Engineer: A tryptophan flanked by acidic residues marks this site on the target, a PadR N-terminal domain-containing transcription regulator from the Terrabacteria group.

The target sequence is: MTLPNPLEEVSGGLPRSFLRSCLLLLIAEKPSYGYDLQEGLNALGMVNADPGGLYRTLRSMEHDGLVASVWDSSEVGPPRRVYSLTEDGMDWLHAWAGAHAETRRILGSFLERYADVDASKPL

The starting nanobody is: QLQLVESGGGLVQAGGSMRLSCAASGTYDDTSMGWHRQAPGKQRELVAKILLSYIKYDDSVKGRFTISRDNTKNTVYLQMNSLKVEDTAVYYCAALVLGGGARDYWGQGTQVTVSS

Predicted starting complex, target first:
């Protein structure tokens, strides 16, 4: 009998609710173009983030004053937007990092208790 | 629509203490709250803010002022100790609601006067 491959990707990496915090993190590491941010999100495990959702989120974050953008025309071709963090954006990055640390603690407790349940139930 | 109501201001002697309160008329998940102040002839400046568990103070008040939040009462406090004459200002409660219609919400302000 063949069991499922344990290396198969589990759908539902980071929830969409983490998109804003991941974008702040990536932009805090360096000022970034939108296409660099898409690749950075994929590397963080945001495998379902679509480009339309990314740009809508960046516009919302700029409207809220968390990020700023300027046109960069230093390369050949049409100008591109470069995103950078504002002071408010950095403050919210700190706040969300703290919340993520607490979520990690809670998830750890959940998985420890789940392991006890799974080990006690025969297949 | 979020409304902010400050209380607790008044006159106090230098070296004294005072506590400001700011009650919010609703709850929003992604809201920072804090205090700004404006002295006569000066621009409004941040005093302290709280975002989830993250707290930030202006350098001029660190160690003397403490911001806190009571999540059950939707209220933010500013405890002001070791008050100085230069702390004299109108103190405004402020909130930033992410994704809200208005970016910033402000209370009407409360006067704090520190006499020597």
């Amino acid at each position: 009998m063949t069991l499922p491959n344990p290396l198969e990707e589990v759908s539902g990496g980071l929830p969409r609710s983490f998109l804003r915090s991941c974008l702040l993190l990536l932009i805090a590491e360096k000022p970034s173009y939108g296409y660099d941010l898409q690749e950075g999100l994929n590397a963080l495990g945001m495998v379902n983030a679509d480009p339309g959702g990314l740009y809508r989120t960046l516009r919302s974050m700029e409207h809220d004053g968390l990020v700023a953008s300027v046109w960069d025309s230093s390369e050949v071709g049409p100008p591109r937007r470069v995103y950078s963090l504002t002071e408010d954006g950095m403050d919210w990055l700190h706040a969300w990092a703290g919340a993520h640390a607490e979520t990690r603690r809670i998830l750890g407790s959940f998985l420890e208790r789940y392991a006890d349940v799974d080990a006690s139930k025969p297949l | 629509q979020l409304q902010l109501v400050e209380s607790g201001g008044g006159l106090v002697q230098a070296g004294g203490s005072m506590r400001l309160s700011c009650a919010a008329s609703g709850t929003y998940d992604d809201t920072s709250m804090g205090w700004h102040r404006q002295a006569p002839g000066k621009q409004r400046e941040l005093v302290a803010k709280i975002l989830l568990s993250y707290i930030k103070y202006d350098d001029s008040v660190k160690g003397r002022f403490t911001i806190s939040r009571d999540n059950t009462k939707n209220t933010v406090y500013l405890q002001m100790n070791s008050l100085k004459v230069e702390d004299t200002a109108v103190y405004y409660c402020a909130a930033l609601v992410l994704g809200g219609g208005a970016r910033d919400y402000w209370g009407q302000g409360t006067q704090v006067t520190v006499s020597s």

How do they meet?

Analyst: These structures and outcomes are predictions, with no binding measurements behind them. Numbering is sequential along each chain. That tryptophan, target W92, touches binder S32, L51, L52 and L98, while binder K49 and K56 pair with nearby acids.

Engineer: What does T31→M/L98→I do?

Analyst: It ranks level with the start, which remains the current lead. In CDR1, either residue 31 only grazes target W92. In CDR3, isoleucine keeps leucine's packing against target L66, W92 and W96 but loses D64, while binder D30 gains a hydrogen bond to W96.

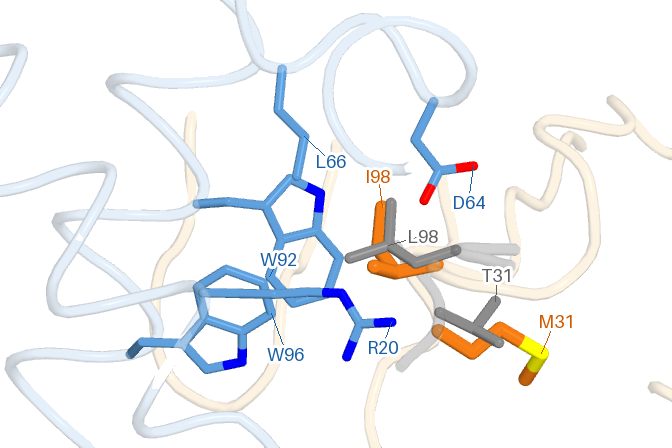
T31→M/L98→I is shown with old side chains gray, new ones orange, and target R20, D64, L66, W92 and W96 blue. Here and below, any dashes link polar atoms that lie close in one sampled model; the text counts only contacts that most of the models share.

Engineer: And G99→Y in CDR3?

Analyst: It ranks lower. Glycine's backbone hydrogen-bonds to target D64, whereas the variant cannot be placed reliably. A bulky ring may fit this loop poorly.

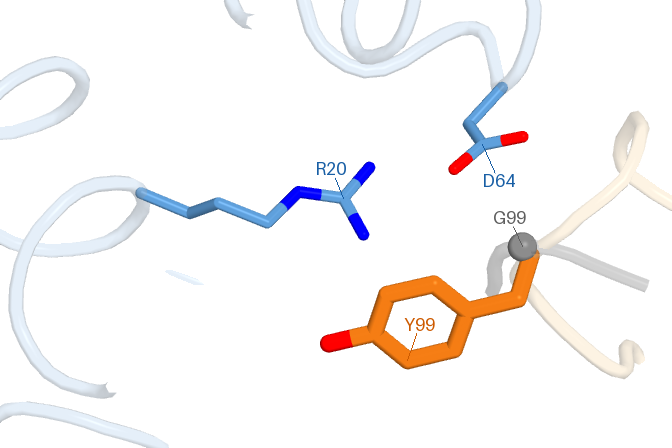
G99→Y appears with target R20 and D64.

Engineer: How about T31→I/K49→N?

Analyst: The pair underperforms heavily in silico, leaving the pose uncertain. Neutral asparagine cannot replace the salt bridges from K49, in CDR2, to target D88 and D91. That is a plausible cause, though neither edit is isolated.

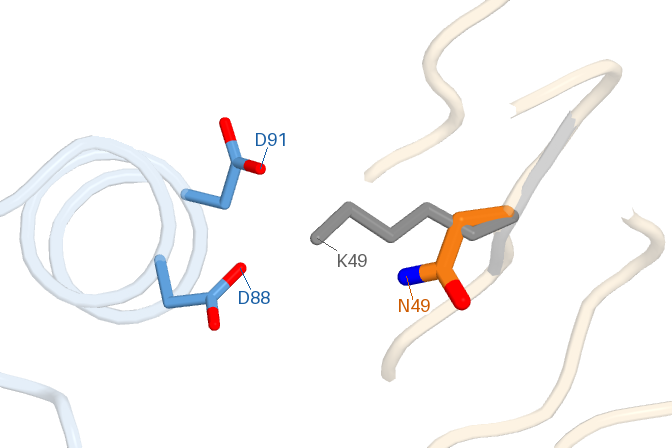
K49→N is overlaid on the earlier pose beside target D88 and D91.

Engineer: What happens with L51→D in CDR2?

Analyst: It ranks far lower. Leucine rests against target D91, W92 and A95, while the variant has no dependable placement. Aspartate probably sacrifices hydrophobic packing and repels D91.

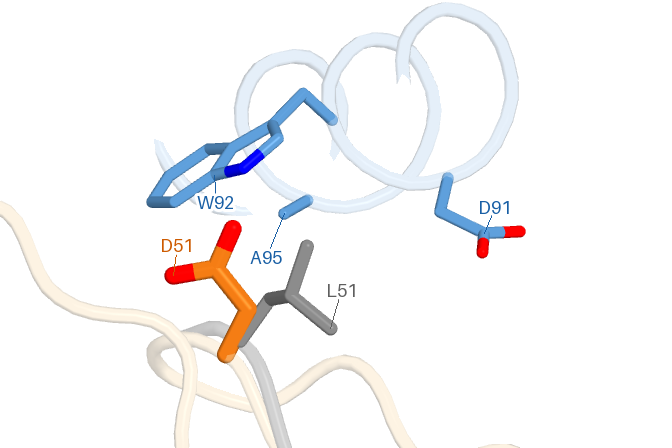
L51→D is overlaid on the earlier pose near target D91, W92 and A95.

Engineer: And R103→L in CDR3?

Analyst: This trial underperforms by a wide margin in silico. Arginine lies against target D64; with leucine, the arrangement is unclear. Positive charge may matter near this acidic surface.

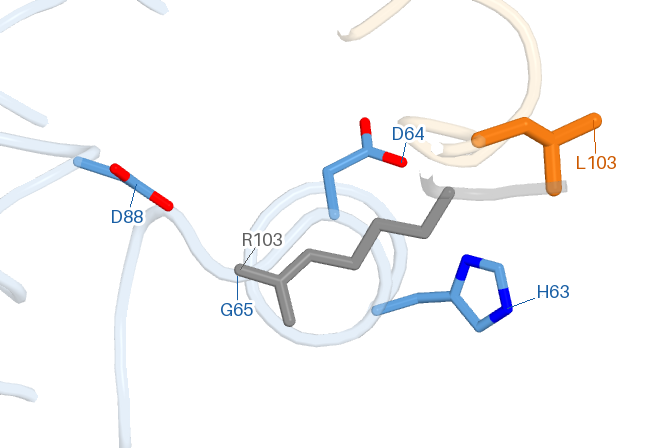
R103→L is shown on the earlier pose with target H63, D64 and D88.

Engineer: What about T31→V alone?

Analyst: The ranking is essentially unchanged. Valine, like threonine, merely brushes target W92, so the hydroxyl seems dispensable.

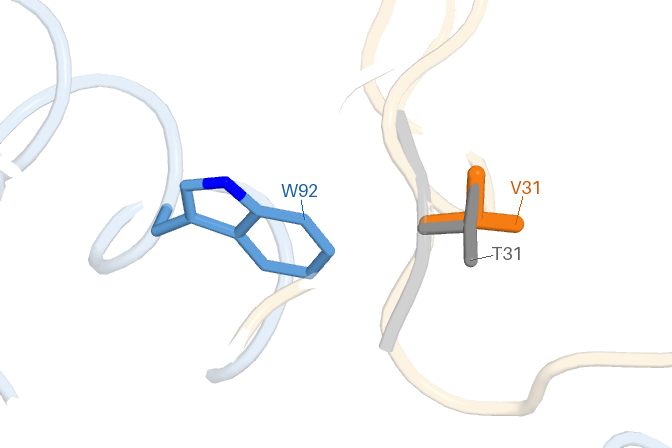
T31→V appears beside target W92, with the old binder laid onto the new pose.

Engineer: How does T31→Y/L51→F fare?

Analyst: It ranks far below the current lead. The light touch of T31 and the packing of L51 give way to an uncertain pose. Either ring might crowd the helix around target W92.

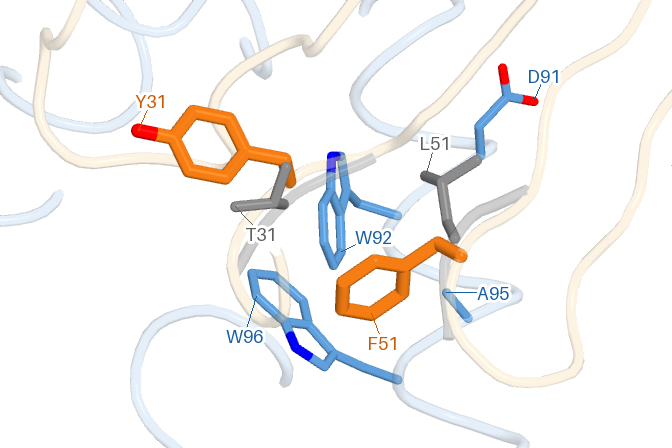
T31→Y/L51→F is overlaid on the earlier pose near target D91, W92, A95 and W96.

Engineer: And L52→G/Y54→F, both in CDR2?

Analyst: It roughly ties. Glycine gives up leucine's contacts with target W92 and A95, while phenylalanine keeps tyrosine's with D91, H94 and A95. Binder A102 also reaches target D64. Neither the leucine side chain nor the tyrosine hydroxyl looks essential.

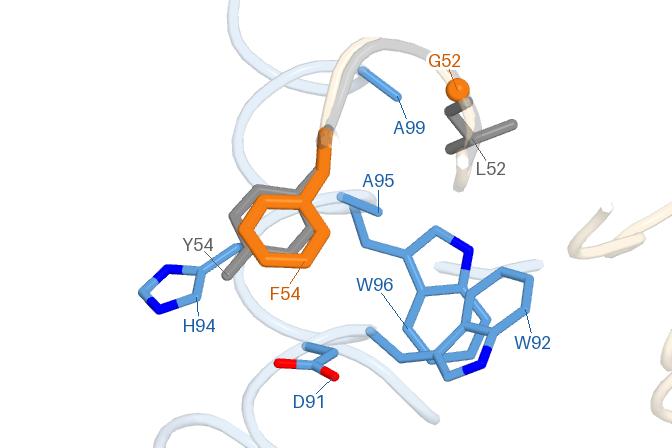
L52→G/Y54→F appears with target D91, W92, H94 and A95.

Engineer: What comes of L51→Y/R103→F?

Analyst: It ranks much lower, with no trustworthy pose. A larger ring replaces the leucine against target W92, and the positive charge beside target D64 disappears. Either change could be responsible.

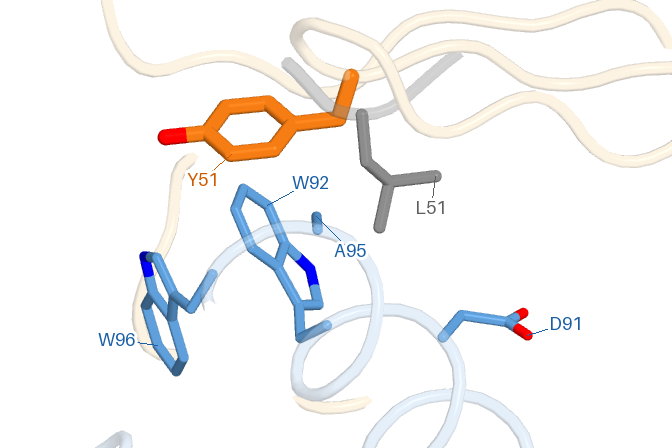
L51→Y is shown on the earlier pose with target D91, W92, A95 and W96.

Engineer: And R103→K?

Analyst: That ranks about level. Lysine lacks arginine's steady contact with target D64, but binder G101 and A102 engage that residue, while binder S32 leaves target W92. Given the leucine result, charge seems to matter more here than direct packing.

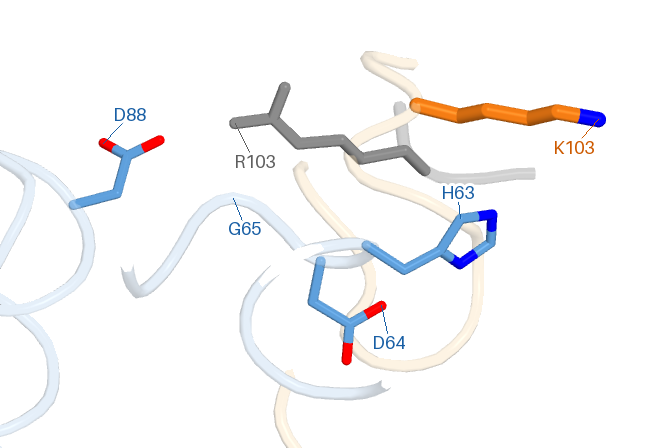
R103→K appears with target H63, D64 and D88.

Engineer: What does Y54→V do?

Analyst: In silico, it underperforms sharply, and its placement is unreliable. Valine is probably too short to cover target D91, H94 and A95 as tyrosine and phenylalanine do.

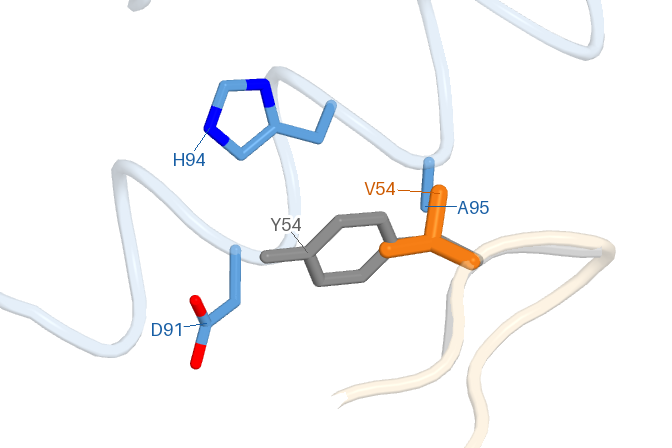
Y54→V is overlaid on the earlier pose beside target D91, H94 and A95.

Engineer: How about L52→M/L98→Y?

Analyst: It ranks about the same, so the start remains the current lead. Methionine keeps leucine's contacts and adds target W96. Tyrosine loses W96 but hydrogen-bonds to target W92. Elsewhere, binder G101 and A102 reach target D64, while binder D30 loses its salt bridge and S32 its packing. Gains and losses may cancel.

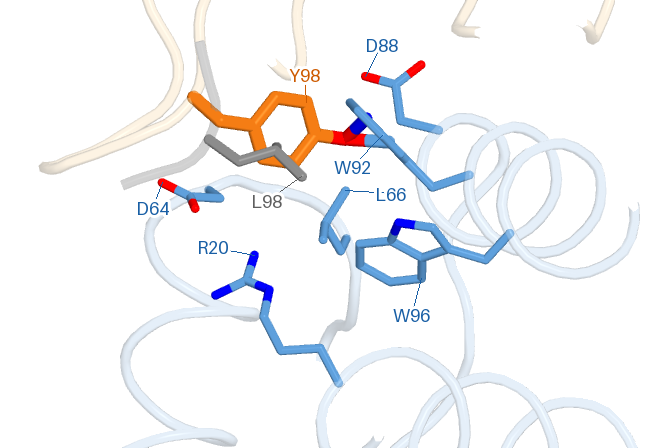
L98→Y appears with target D64, L66, W92 and W96.

Engineer: And D30→W/L96→K, in CDR1 and CDR3?

Analyst: The pair outperforms the start in silico and becomes the current lead. Position 30 trades a salt bridge with target R20 for packing against P4, W92 and W96, a nonpolar surface suited to an indole ring. Position 96, previously in marginal contact, forms a salt bridge with target D88. Binder G101 gains a hydrogen bond to target D64, and binder S32 loses its packing. The credit cannot be divided between the edits.

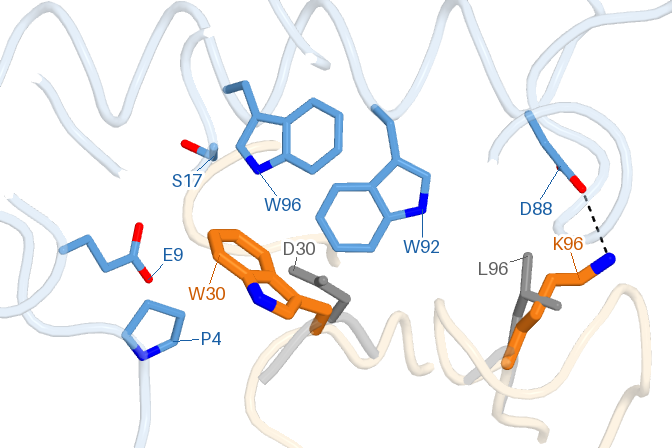
D30→W/L96→K appears with target P4, D88, W92 and W96, with the old binder laid onto the new pose.

Engineer: What does D29→R do on that background?

Analyst: The ranking hardly moves, and the edit is not kept. This CDR1 aspartate skims target T2, L3 and P4, and arginine finds no lasting partner, which may explain why reversing the charge matters little. Binder L98 loses contact with target D64.

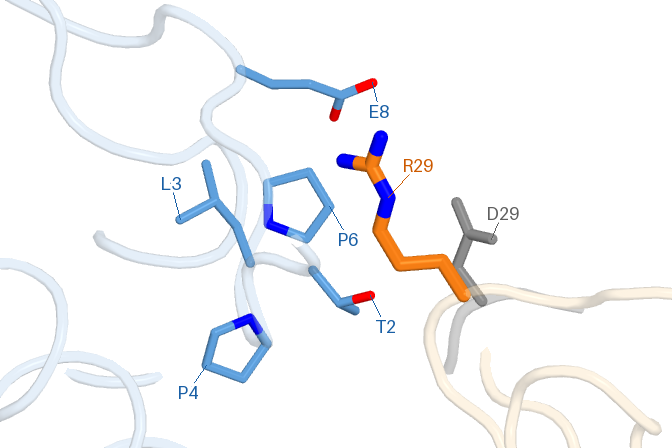
D29→R appears with target T2, L3 and P4.

Engineer: And G99→K?

Analyst: It ranks higher and joins the current lead. Glycine's backbone hydrogen bond to target D64 dwindles to a glancing contact, and binder L98 and A102 lose contacts with target W96 and H63, respectively. However, binder W30 gains a hydrogen bond to target S17 and packing against R20 and L66. Lysine's own contacts do not explain the gain; its flexible chain may allow a resettling that tyrosine's ring does not.

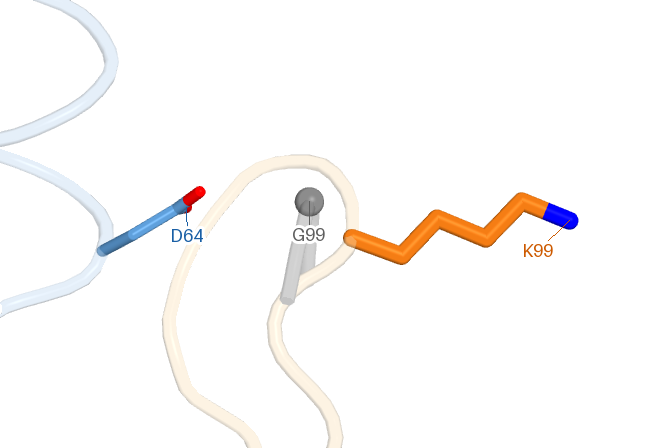
G99→K appears beside target D64.

Engineer: How does L98→F fare?

Analyst: It outperforms the current lead in silico and is carried forward. Phenylalanine keeps leucine's packing with target L66 and W92, exchanges D64 for D88, and adds a backbone hydrogen bond to R20. Binder K99 now touches target R20 and binder A102 touches target D64, although binder K96 loses its salt bridge. The ring may fill this space better, but tyrosine brings no gain in its earlier paired trial, so the hydroxyl or the surroundings may matter.

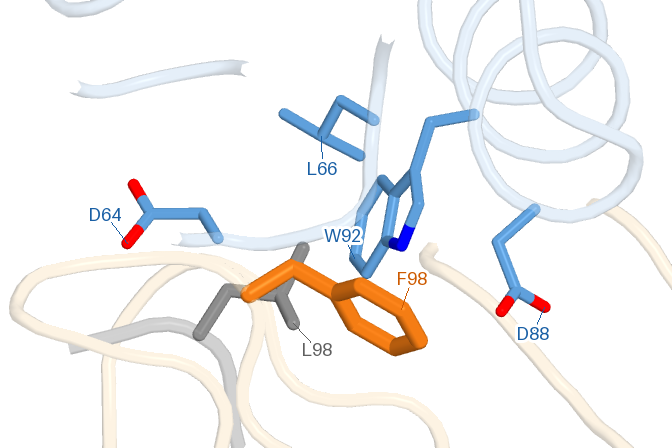
L98→F appears with target D64, L66, D88 and W92.

Engineer: What about G26→W in CDR1?

Analyst: It ranks level and is not kept. Neither residue makes sustained contact with the target. Binder D29 gains a hydrogen bond to target S17 and packing against W96, without evident benefit.

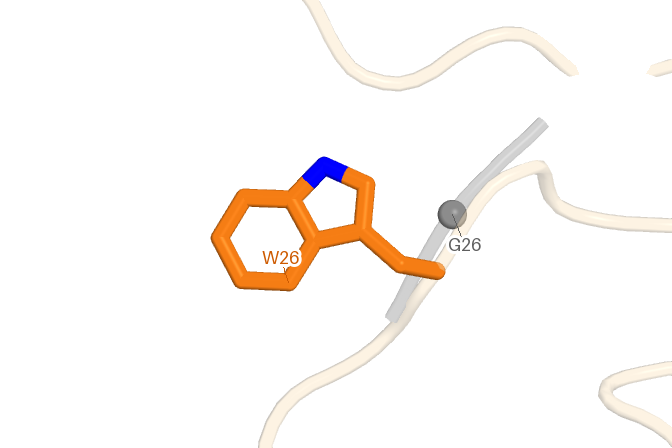
G26→W is shown with no target residue close enough to draw.

Engineer: Which design is best overall?

Analyst: The one carrying D30→W/L96→K/L98→F/G99→K, which ranks far higher than the start and has a confidently predicted interface.

Its sequence is: QLQLVESGGGLVQAGGSMRLSCAASGTYDWTSMGWHRQAPGKQRELVAKILLSYIKYDDSVKGRFTISRDNTKNTVYLQMNSLKVEDTAVYYCAAKVFKGGARDYWGQGTQVTVSS

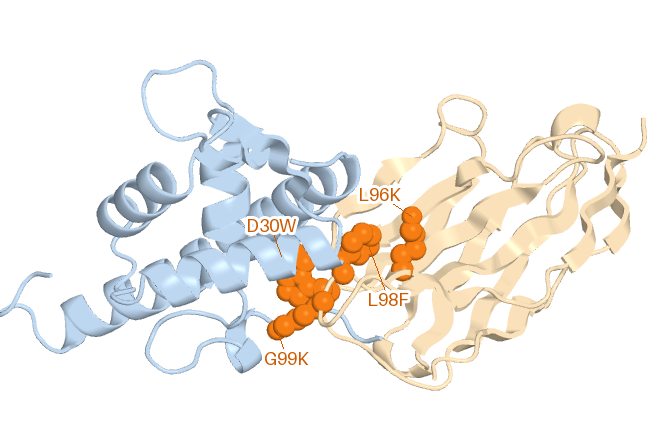
The final complex shows the target in pale blue, the binder in pale orange and the changed side chains as orange spheres.

Engineer: So what does this target want from a binder?

Analyst: The predictions favor hydrophobic cover around target L66, W92 and W96, supplied by binder W30 and F98. Along the target helix, they favor leucine at binder position 51 and an aromatic ring at 54. Positive charge suits the acidic border: binder K49 and K56 pair with target E87, D88 and D91, and binder position 103 accepts arginine or lysine. Binder G101 and A102 hold target D64. Lysine is also favored at binder position 99, despite lying near the like-charged target R20.

Binder positions 26, 29, 31 and 52 tolerate some changes without gain. The predictions argue against aspartate at 51, valine at 54, tyrosine at 99 and leucine at 103. Removing K49 or putting a ring at 51 also looks risky, though that evidence comes only from paired edits.